Interviewer: An arginine sits on a helix of our target, between a cysteine and a lysine. The protein is the transcription elongation factor NusA-like protein from the Asgard group, possibly just one domain of it.

Target: MKLPICVIDAQTNTLCRKCKQLYREGKISDIDIEISKIIIDASKSSKDLKGISFYSSYELSDVVMVITRKQDVALLSSPEIVDKIKQNTQKEVRFLEKTNNPKKLVESLLDPVPIVNVTTLYLPPFSDKEYKIEIEKKFKGKLPIPEEIIVQTITSVLDTEAYIEFV

Starting antibody Fv: VH: QVQLQQSGAELVRPGTSVKVSCKASGYNIEDSELEWIKQRPGQGLEWIGVIDPEDGDTNYNEKFRVKATLTADKSSSTAYMQLSSLTSDDSAVYFCARFPVLYWGQGTLVTVSA VL: DIVMTQAAPSVPVTPGESVSISCRSSKSLDDTPLGNGIFWFLQRPGQSPQVLIYRASDRASGVPDRFSGSGSGTAFTLRISRVEAEDVGVYYCMQNYDDDDTFGSGTRLEIK

This is the structural model for those sequences.
């Protein structure tokens, strides 16, 4: 089992010093810790969960994004886990495959709406990275999730600014 | 089952050093931090510090930063605490415990006697 | 520096009765993911400390349900129902809220 905190920390509901430091640095979050504890509790009655990988999570304005492996989505989508996340956050839960590829991430968010292109921009003077996401104008207002949530997801997951442009 | 087996009692002279061992079994020593605790005769518990056996990283109570040195040997599943420049104030039972102090060793009595 | 205070150095009890042991922290330990990390230990004569309660109220494996923990903020309590002879020893609280663990001074439970 892989978690964004140490397994022993989730089992004992107590962060070790390294995980405390990651928390102070903002590299793990309250929602990462909460979901890790939920998974550990669920694994007491489901040994299939002992092999899963939970990498990170992001609590956005109306959704909690959970980053995992594609093959782990079915196990993590169980009512025992999802209902507890919903109860604790009052938000919907969505699973995403871990990726560093901005196009793959955006494709997973927008499916079945196609993407025209995702362009990496390097902005002067420091070559700061930014993603431009191009979607056909005919899909404006027809996205499966709000534009705001798409941008929040990309910014949070890839730690990179992004914007949508309808073309 | 998790066990922490500590080395035997030590009788040492002031100004010398001593090294106490803590052998872990029943789990992979790399999976959890090991903590060290001091207890003087008839007195309470005092935290010395912690080591991560995976990479040797340590954090000490400032009171013990010069007195104690924590190390670990992953291949033998053993953590060590060295106490330097011993005085009578160092006479105590020393425990190792697995983070977050749920499993304790049996303790090692160190007696510093002129 | 979080100071843990156990004001009673000893508490007498009659076997079969209930007892409460108090612990106070110098800082509120409420409601953060860094921990309401209050632990309770029993050290029997000549033995290592044994964990009874972690996270203020969670019983450690194998600990009888006559041991219970409660409290929040700066005030915490260990309750022992129907005290038995094997419960004799010194009870310590400990916080794991910050980077350093800090123990209370201990409360000795004495039969009679």
């Amino acid at each position: 089992m892989k978690l964004p905190i140490c397994v022993i920390d989730a089992q004992t509901n107590t962060l070790c010093r390294k995980c405390k430091q990651l928390y102070r640095e903002g590299k793990i979050s309250d929602i990462d810790i909460e979901i890790s504890k939920i998974i550990i509790d669920a694994s007491k009655s489901s040994k299939d969960l002992k092999g899963i990988s939970f990498y990170s999570s992001y609590e956005l304005s109306d959704v909690v994004m959970v980053i995992t492996r594609k093959q782990d989505v079915a196990l993590l989508s169980s009512p025992e886990i999802v209902d507890k996340i919903k109860q604790n956050t009052q938000k919907e839960v969505r699973f995403l495959e871990k990726t560093n590829n901005p196009k793959k991430l955006v494709e997973s968010l927008l499916d079945p709406v196609p993407i025209v292109n995702v362009t990496t921009l390097y902005l002067p003077p420091f070559s700061d990275k930014e993603y431009k996401i191009e979607i056909e104008k005919k899909f404006k207002g027809k996205l499966p999730i709000p534009e705001e949530i798409i941008v929040q997801t990309i910014t949070s997951v890839l730690d990179t600014e992004a914007y949508i442009e309808f073309v | 089952q998790v066990q922490l087996q500590q080395s035997g009692a030590e009788l040492v002279r002031p100004g010398t050093s001593v090294k106490v061992s803590c052998k872990a079994s029943g789990y992979n020593i790399e999976d959890s931090e090991l903590e060290w605790i001091k207890q003087r005769p008839g007195q309470g518990l005092e935290w010395i510090g912690v080591i991560d056996p995976e990479d040797g990283d340590t954090n000490y109570n400032e009171k013990f930063r010069v007195k104690a040195t924590l190390t670990a040997d992953k291949s033998s599943s053993t953590a060590y605490m060295q106490l330097s420049s011993l005085t009578s104030d160092d006479s105590a039972v020393y425990f190792c415990a697995r983070f977050p102090v749920l499993y304790w060793g049996q303790g090692t009595l160190v007696t510093v006697s002129a | 520096d979080i100071v843990m205070t156990q004001a009673a150095p000893s508490v007498p009890v009659t076997p079969g009765e209930s007892v409460s042991i108090s612990c106070r922290s110098s800082k509120s330990l409420d409601d953060t993911p860094l921990g309401n990390g209050i632990f309770w230990f029993l050290q029997r004569p000549g033995q290592s400390p044994q964990v009874l309660i972690y996270r203020a109220s969670d019983r450690a494996s194998g600990v009888p349900d006559r041991f219970s923990g409660s409290g929040s903020g700066t005030a915490f309590t260990l309750r022992i129902s129907r005290v038995e002879a094997e419960d004799v020893g010194v009870y310590y609280c400990m916080q794991n809220y910050d980077d350093d663990d800090t123990f209370g001074s201990g409360t000795r439970l004495e039969i009679k």

How does the antibody meet that arginine?

Designer: H:Glu33 forms a salt bridge with it, at Arg17. H: and L: mark the heavy and light chains, each numbered sequentially, and unprefixed residues are the target's. Every structure and outcome here is a prediction, untested at the bench. Each round mutates the template, the best design so far.

Interviewer: What happens with H:P100V and L:P33S?

Designer: The design ranks lower and is dropped. H:Pro100 in CDR-H3 lay against Thr12 and Thr14, and L:Pro33 in CDR-L1 against Tyr23. Losing prolines may loosen the loops, but the new pose is too uncertain to tell.

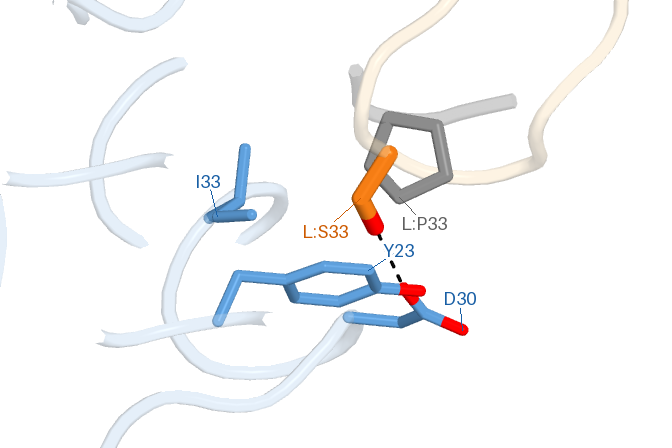
L:P33S near Tyr23, Asp30 and Ile33, with the old side chain gray, the new one orange and target residues blue. Here and below, any dashes link polar atoms that lie close in one sampled model; the text goes by what most predictions agree on, which may be fewer bonds.

Interviewer: And H:D31E, H:S32A and L:D31L?

Designer: Predicted binding is stronger, making this the template. The CDR-H1 pair still only grazes Ile8, and L:Leu31 has no steady partner. Any benefit may be indirect: H:Phe99 now reaches Ile8, and L:Arg55 hydrogen-bonds to the Thr12 backbone.

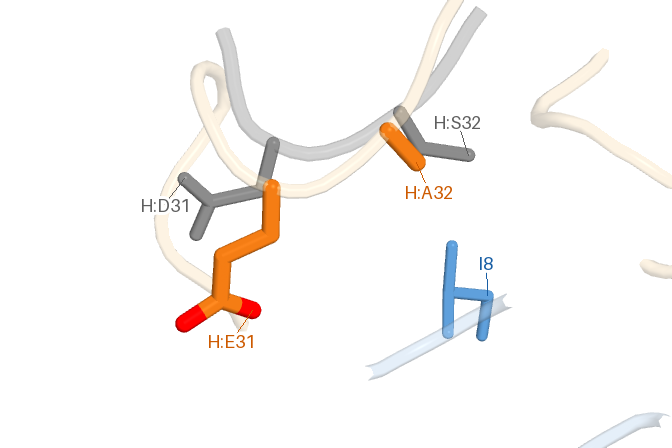
H:S32A and H:D31E beside Ile8.

Interviewer: What about H:E33Q with L:P33I?

Designer: It underperforms in silico and is discarded. Neutral glutamine in CDR-H1 gives up the Arg17 salt bridge, a plausible cost. L:Ile33 keeps contact with the target's Ile33 but trades Tyr23 and Asp30 for Leu15.

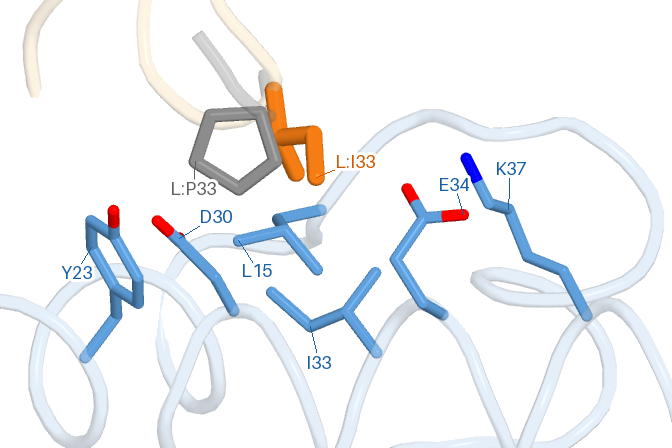
L:P33I with Leu15, Tyr23, Asp30 and Ile33.

Interviewer: Take H:D52N, H:F99I and L:P33Y.

Designer: They rank far lower, so the template stays. The mutations remove a CDR-H2 charge paired with Lys18, a CDR-H3 ring covering Ile8, Thr14, Leu15 and Cys16, and the CDR-L1 proline. No reliable pose emerges to separate their effects.

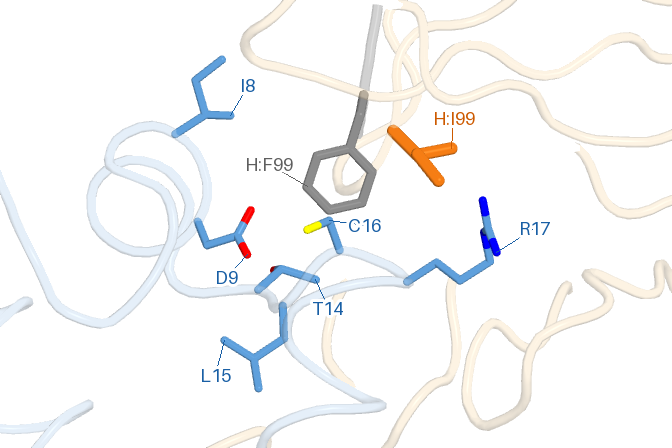
H:F99I with Ile8, Thr14, Leu15 and Cys16.

Interviewer: How do H:D55S, L:Y54F and L:Y97F fare?

Designer: The ranking is about level, and they aren't kept. H:Ser55 loses a salt bridge to Lys18, apparently a dispensable one. Framework L:Phe54 remains peripheral, and L:Phe97 in CDR-L3 bonds to Lys20 through its backbone, which needs no hydroxyl.

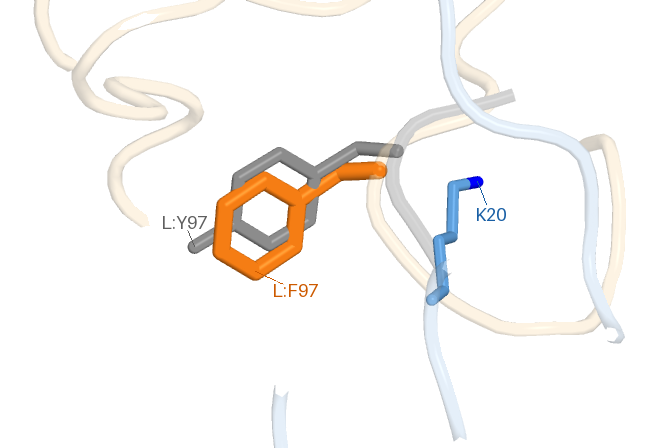
L:Y97F beside Lys20.

Interviewer: Suppose H:E33Q comes with L:D99E.

Designer: The modelled interaction gets weaker, and we leave it. H:Gln33 rests on Cys16 without bridging to Arg17. In CDR-L3, the longer L:Glu99 still touches Arg17 but loses the Arg24 salt bridge. Either loss could matter, though both designs with H:Gln33 fall behind.

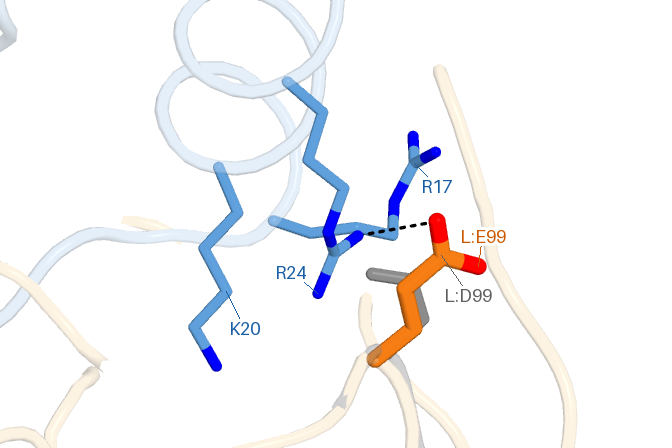
L:D99E with Arg17, Lys20 and Arg24.

Interviewer: What of L:T32G, L:L34V and L:D99L?

Designer: This design is superior by the score and becomes the template. In CDR-L1, L:Gly32 remains marginal, while L:Val34 adds Asn13 and Thr14 to its Leu15 contact. L:Leu99 exchanges the Arg24 salt bridge for packing on Lys20 and Gln21, whose carbon stems can suit a hydrophobic neighbor. That bridge looks replaceable, though the credit is shared.

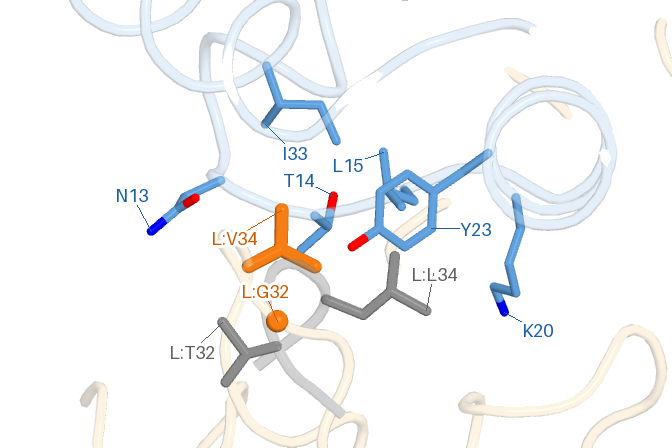
L:L34V and L:T32G near Asn13, Thr14, Leu15 and Tyr23.

Interviewer: And H:L102F, L:P33I and L:D100P together?

Designer: They are inferior by the score and set aside. L:Ile33 adds Glu34 but loses a backbone bond to Lys37, while H:Phe99 slips off Leu15. The other two positions, in the CDR3 loops, have no steady target contact before or after, so the cause is unclear.

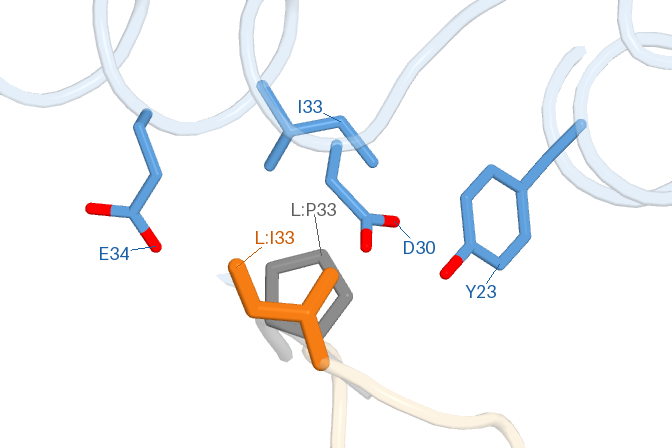
L:P33I with Asp30, Ile33 and Glu34.

Interviewer: Where do H:E33R, H:R98I and L:D100R land?

Designer: Far lower in the ranking, so they're dropped. H:Glu33 held Arg17 by both side chain and backbone, and an arginine there would probably repel it. The other two positions had little or no contact, but without a trustworthy pose I can't clear them.

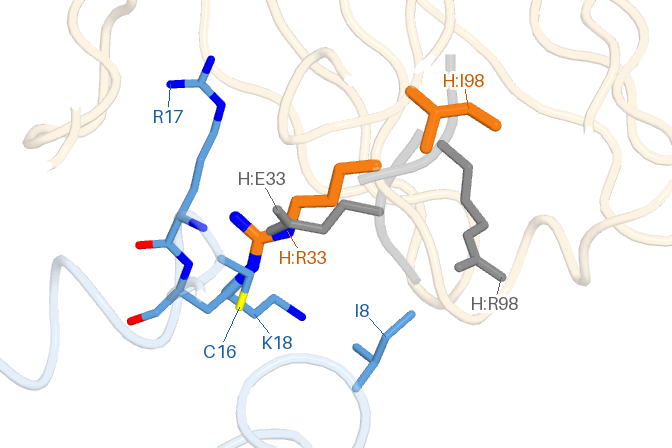
H:E33R and H:R98I near Ile8, Cys16, Arg17 and Lys18.

Interviewer: Consider H:F99L, L:L31S and L:D98P.

Designer: Predicted binding is much weaker, and the template holds. H:Phe99 covered Ile8, Leu15 and Cys16, L:Leu31 lay along Lys20, and L:Asp98 bonded to Lys20 and Arg24. Smaller side chains and a backbone-restricting proline could disturb all of that, though no dependable pose shows how.

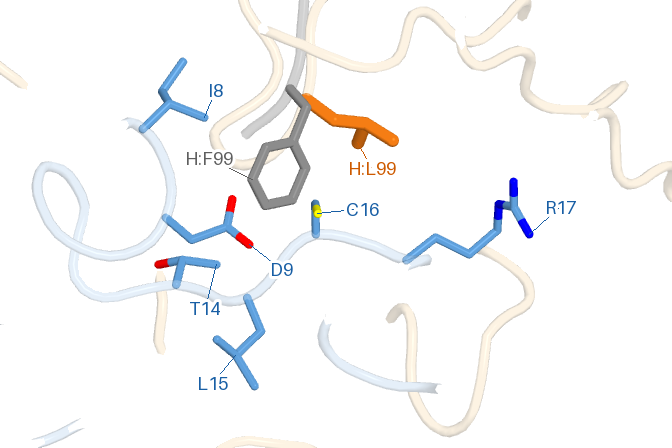
H:F99L with Ile8, Leu15 and Cys16.

Interviewer: What do H:D52F and L:Y54S do?

Designer: The ranking hardly moves, and neither is retained. H:Phe52 loses the salt bridge but still lies against Lys18, so packing may suffice there. L:Ser54 gives up only glancing contacts with Thr12 and Thr14.

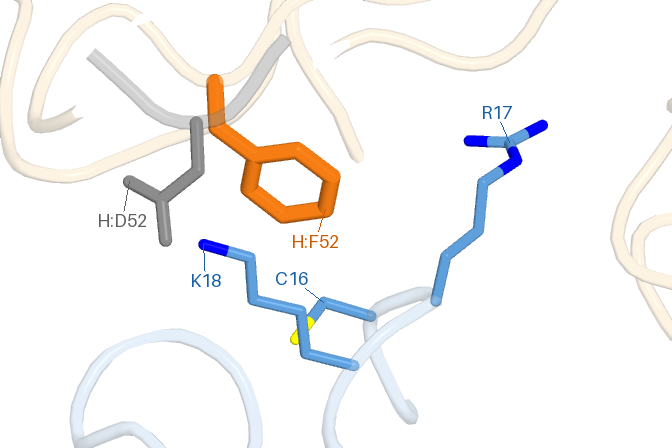
H:D52F with Cys16, Arg17 and Lys18.

Interviewer: How about H:F99V, L:P33E and L:D98N?

Designer: They underperform badly in silico and are discarded. H:Val99 leaves Leu15 and Cys16 and merely brushes Ile8. L:Glu33 puts like charge against Asp30, and L:Asn98 loses the Arg24 salt bridge. Every design replacing H:Phe99 drops steeply, suggesting the ring matters, although it never changes alone.

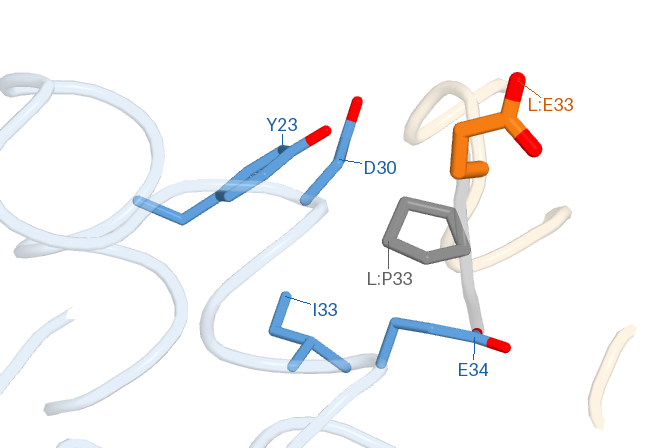
L:P33E with Tyr23, Asp30, Ile33 and Glu34.

Interviewer: And H:L102F by itself?

Designer: Predicted binding is essentially unchanged, as is the template. Neither side chain steadily meets the target. This points to the light-chain mutations in the earlier combination with L:P33I and L:D100P.

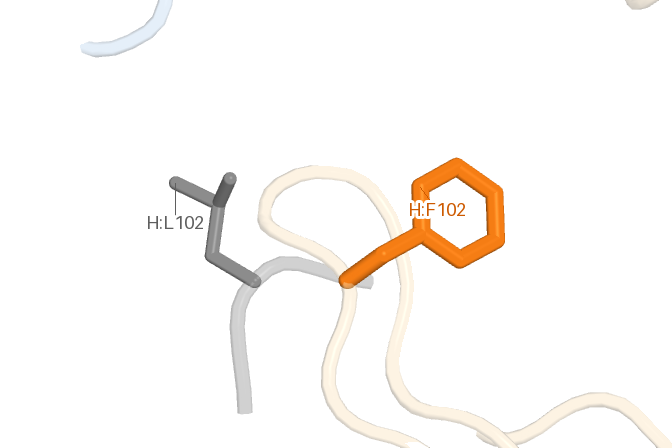
H:L102F, with no target residue close enough to draw.

Interviewer: What if L:P33I accompanies H:V101F?

Designer: The pair outperforms the template in silico and replaces it. L:Ile33 again loses the Lys37 bond and packs along Asp30, Ile33 and Glu34, while L:Phe39 gains Thr14. H:Phe101 in CDR-H3 has no steady contact. Neither earns sole credit, but isoleucine is evidently tolerated, casting suspicion on L:D100P earlier.

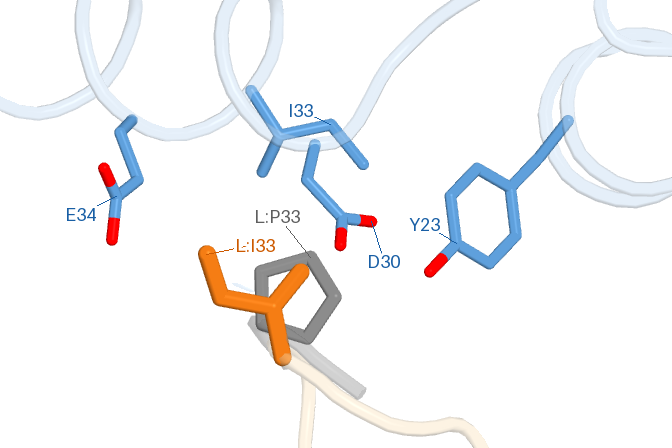
L:P33I with Tyr23, Asp30, Ile33 and Glu34.

Interviewer: What comes of H:T58A, H:P100E and L:R55K?

Designer: The modelled interaction gets much weaker, so we keep the template. H:Glu100 only skims Thr12, where proline packed. In CDR-L2, arginine hydrogen-bonded to Thr12, Asn13 and Thr14, but lysine, with its single amino group, keeps just the Asn13 bond. H:Thr58 in CDR-H2 had little contact to lose.

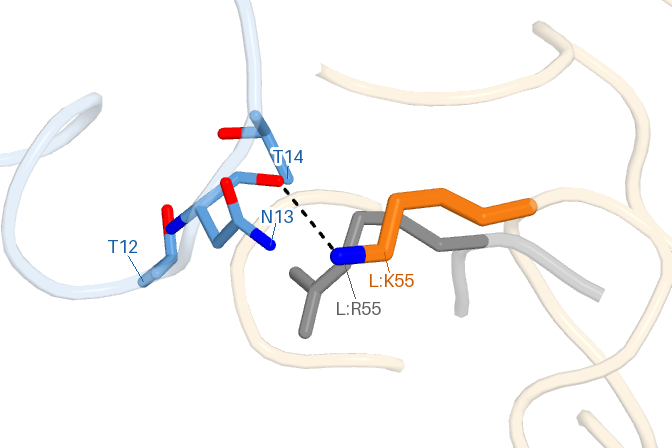
L:R55K with Thr12, Asn13 and Thr14.

Interviewer: And L:R55Y alone?

Designer: It ranks higher and is carried forward. Tyrosine replaces arginine's hydrogen bonds with packing on Thr14 and a bond to the Leu15 backbone, and H:Pro100 gains Ile8. I infer that a ring with a polar tip fits this loop better than a flexible positive charge.

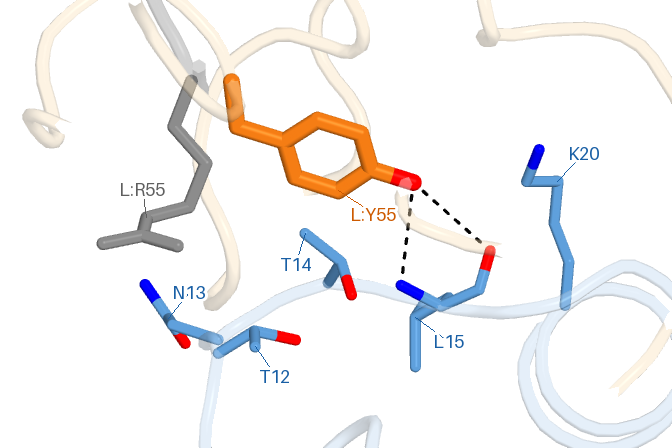
L:R55Y with Thr12, Asn13, Thr14 and Leu15.

Interviewer: What about H:T58K, L:G32P and L:Y55D?

Designer: That design is far inferior by the score and isn't kept. L:Asp55, probably too short, loses Thr14 and Leu15, and the salt bridge from H:Glu33 to Arg17 disappears. H:Lys58 only grazes Arg17, like its predecessor, and L:Pro32 loses a faint Tyr23 contact. Any of the three could contribute.

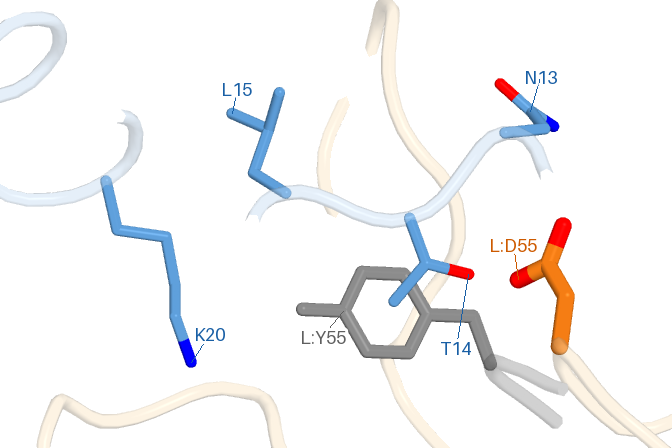
L:Y55D with Asn13, Thr14 and Leu15.

Interviewer: Which design is best overall?

Designer: The template that gained L:R55Y. It also carries H:D31E, H:S32A, H:V101F, L:D31L, L:T32G, L:P33I, L:L34V and L:D99L, and ranks far above the start, with a confidently predicted interface.

Final design: VH: QVQLQQSGAELVRPGTSVKVSCKASGYNIEEAELEWIKQRPGQGLEWIGVIDPEDGDTNYNEKFRVKATLTADKSSSTAYMQLSSLTSDDSAVYFCARFPFLYWGQGTLVTVSA VL: DIVMTQAAPSVPVTPGESVSISCRSSKSLDLGIVGNGIFWFLQRPGQSPQVLIYYASDRASGVPDRFSGSGSGTAFTLRISRVEAEDVGVYYCMQNYDLDDTFGSGTRLEIK

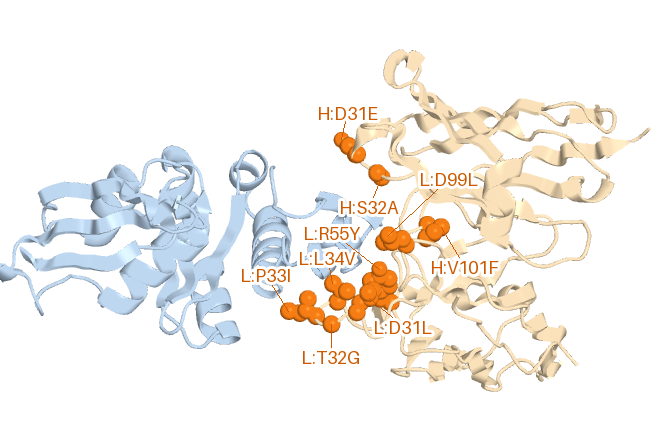
The final complex, target pale blue and binder pale orange, with side chains that differ from the start as orange spheres.

Interviewer: So what does this target want?

Designer: The predictions favor acids facing Arg17 and Lys18, above all H:Glu33, while H:Asp52 and H:Asp55 each look replaceable. They favor rings around the Asn13 to Cys16 loop: H:Phe99, L:Tyr55 with its backbone-bonding hydroxyl, and H:Pro100 at nearby Ile8 and Thr12. Aliphatic side chains suit L:Ile33 and L:Val34 near the target's Ile33, and L:Leu31 and L:Leu99 along Lys20, which the CDR-L3 backbone also holds.

They argue against neutralizing or reversing H:Glu33, shrinking H:Phe99, replacing H:Pro100, putting an acid beside Asp30, or swapping L:Tyr55 for a short acid. Those cautions come from combined mutations, so they are less certain than the preference for L:Tyr55.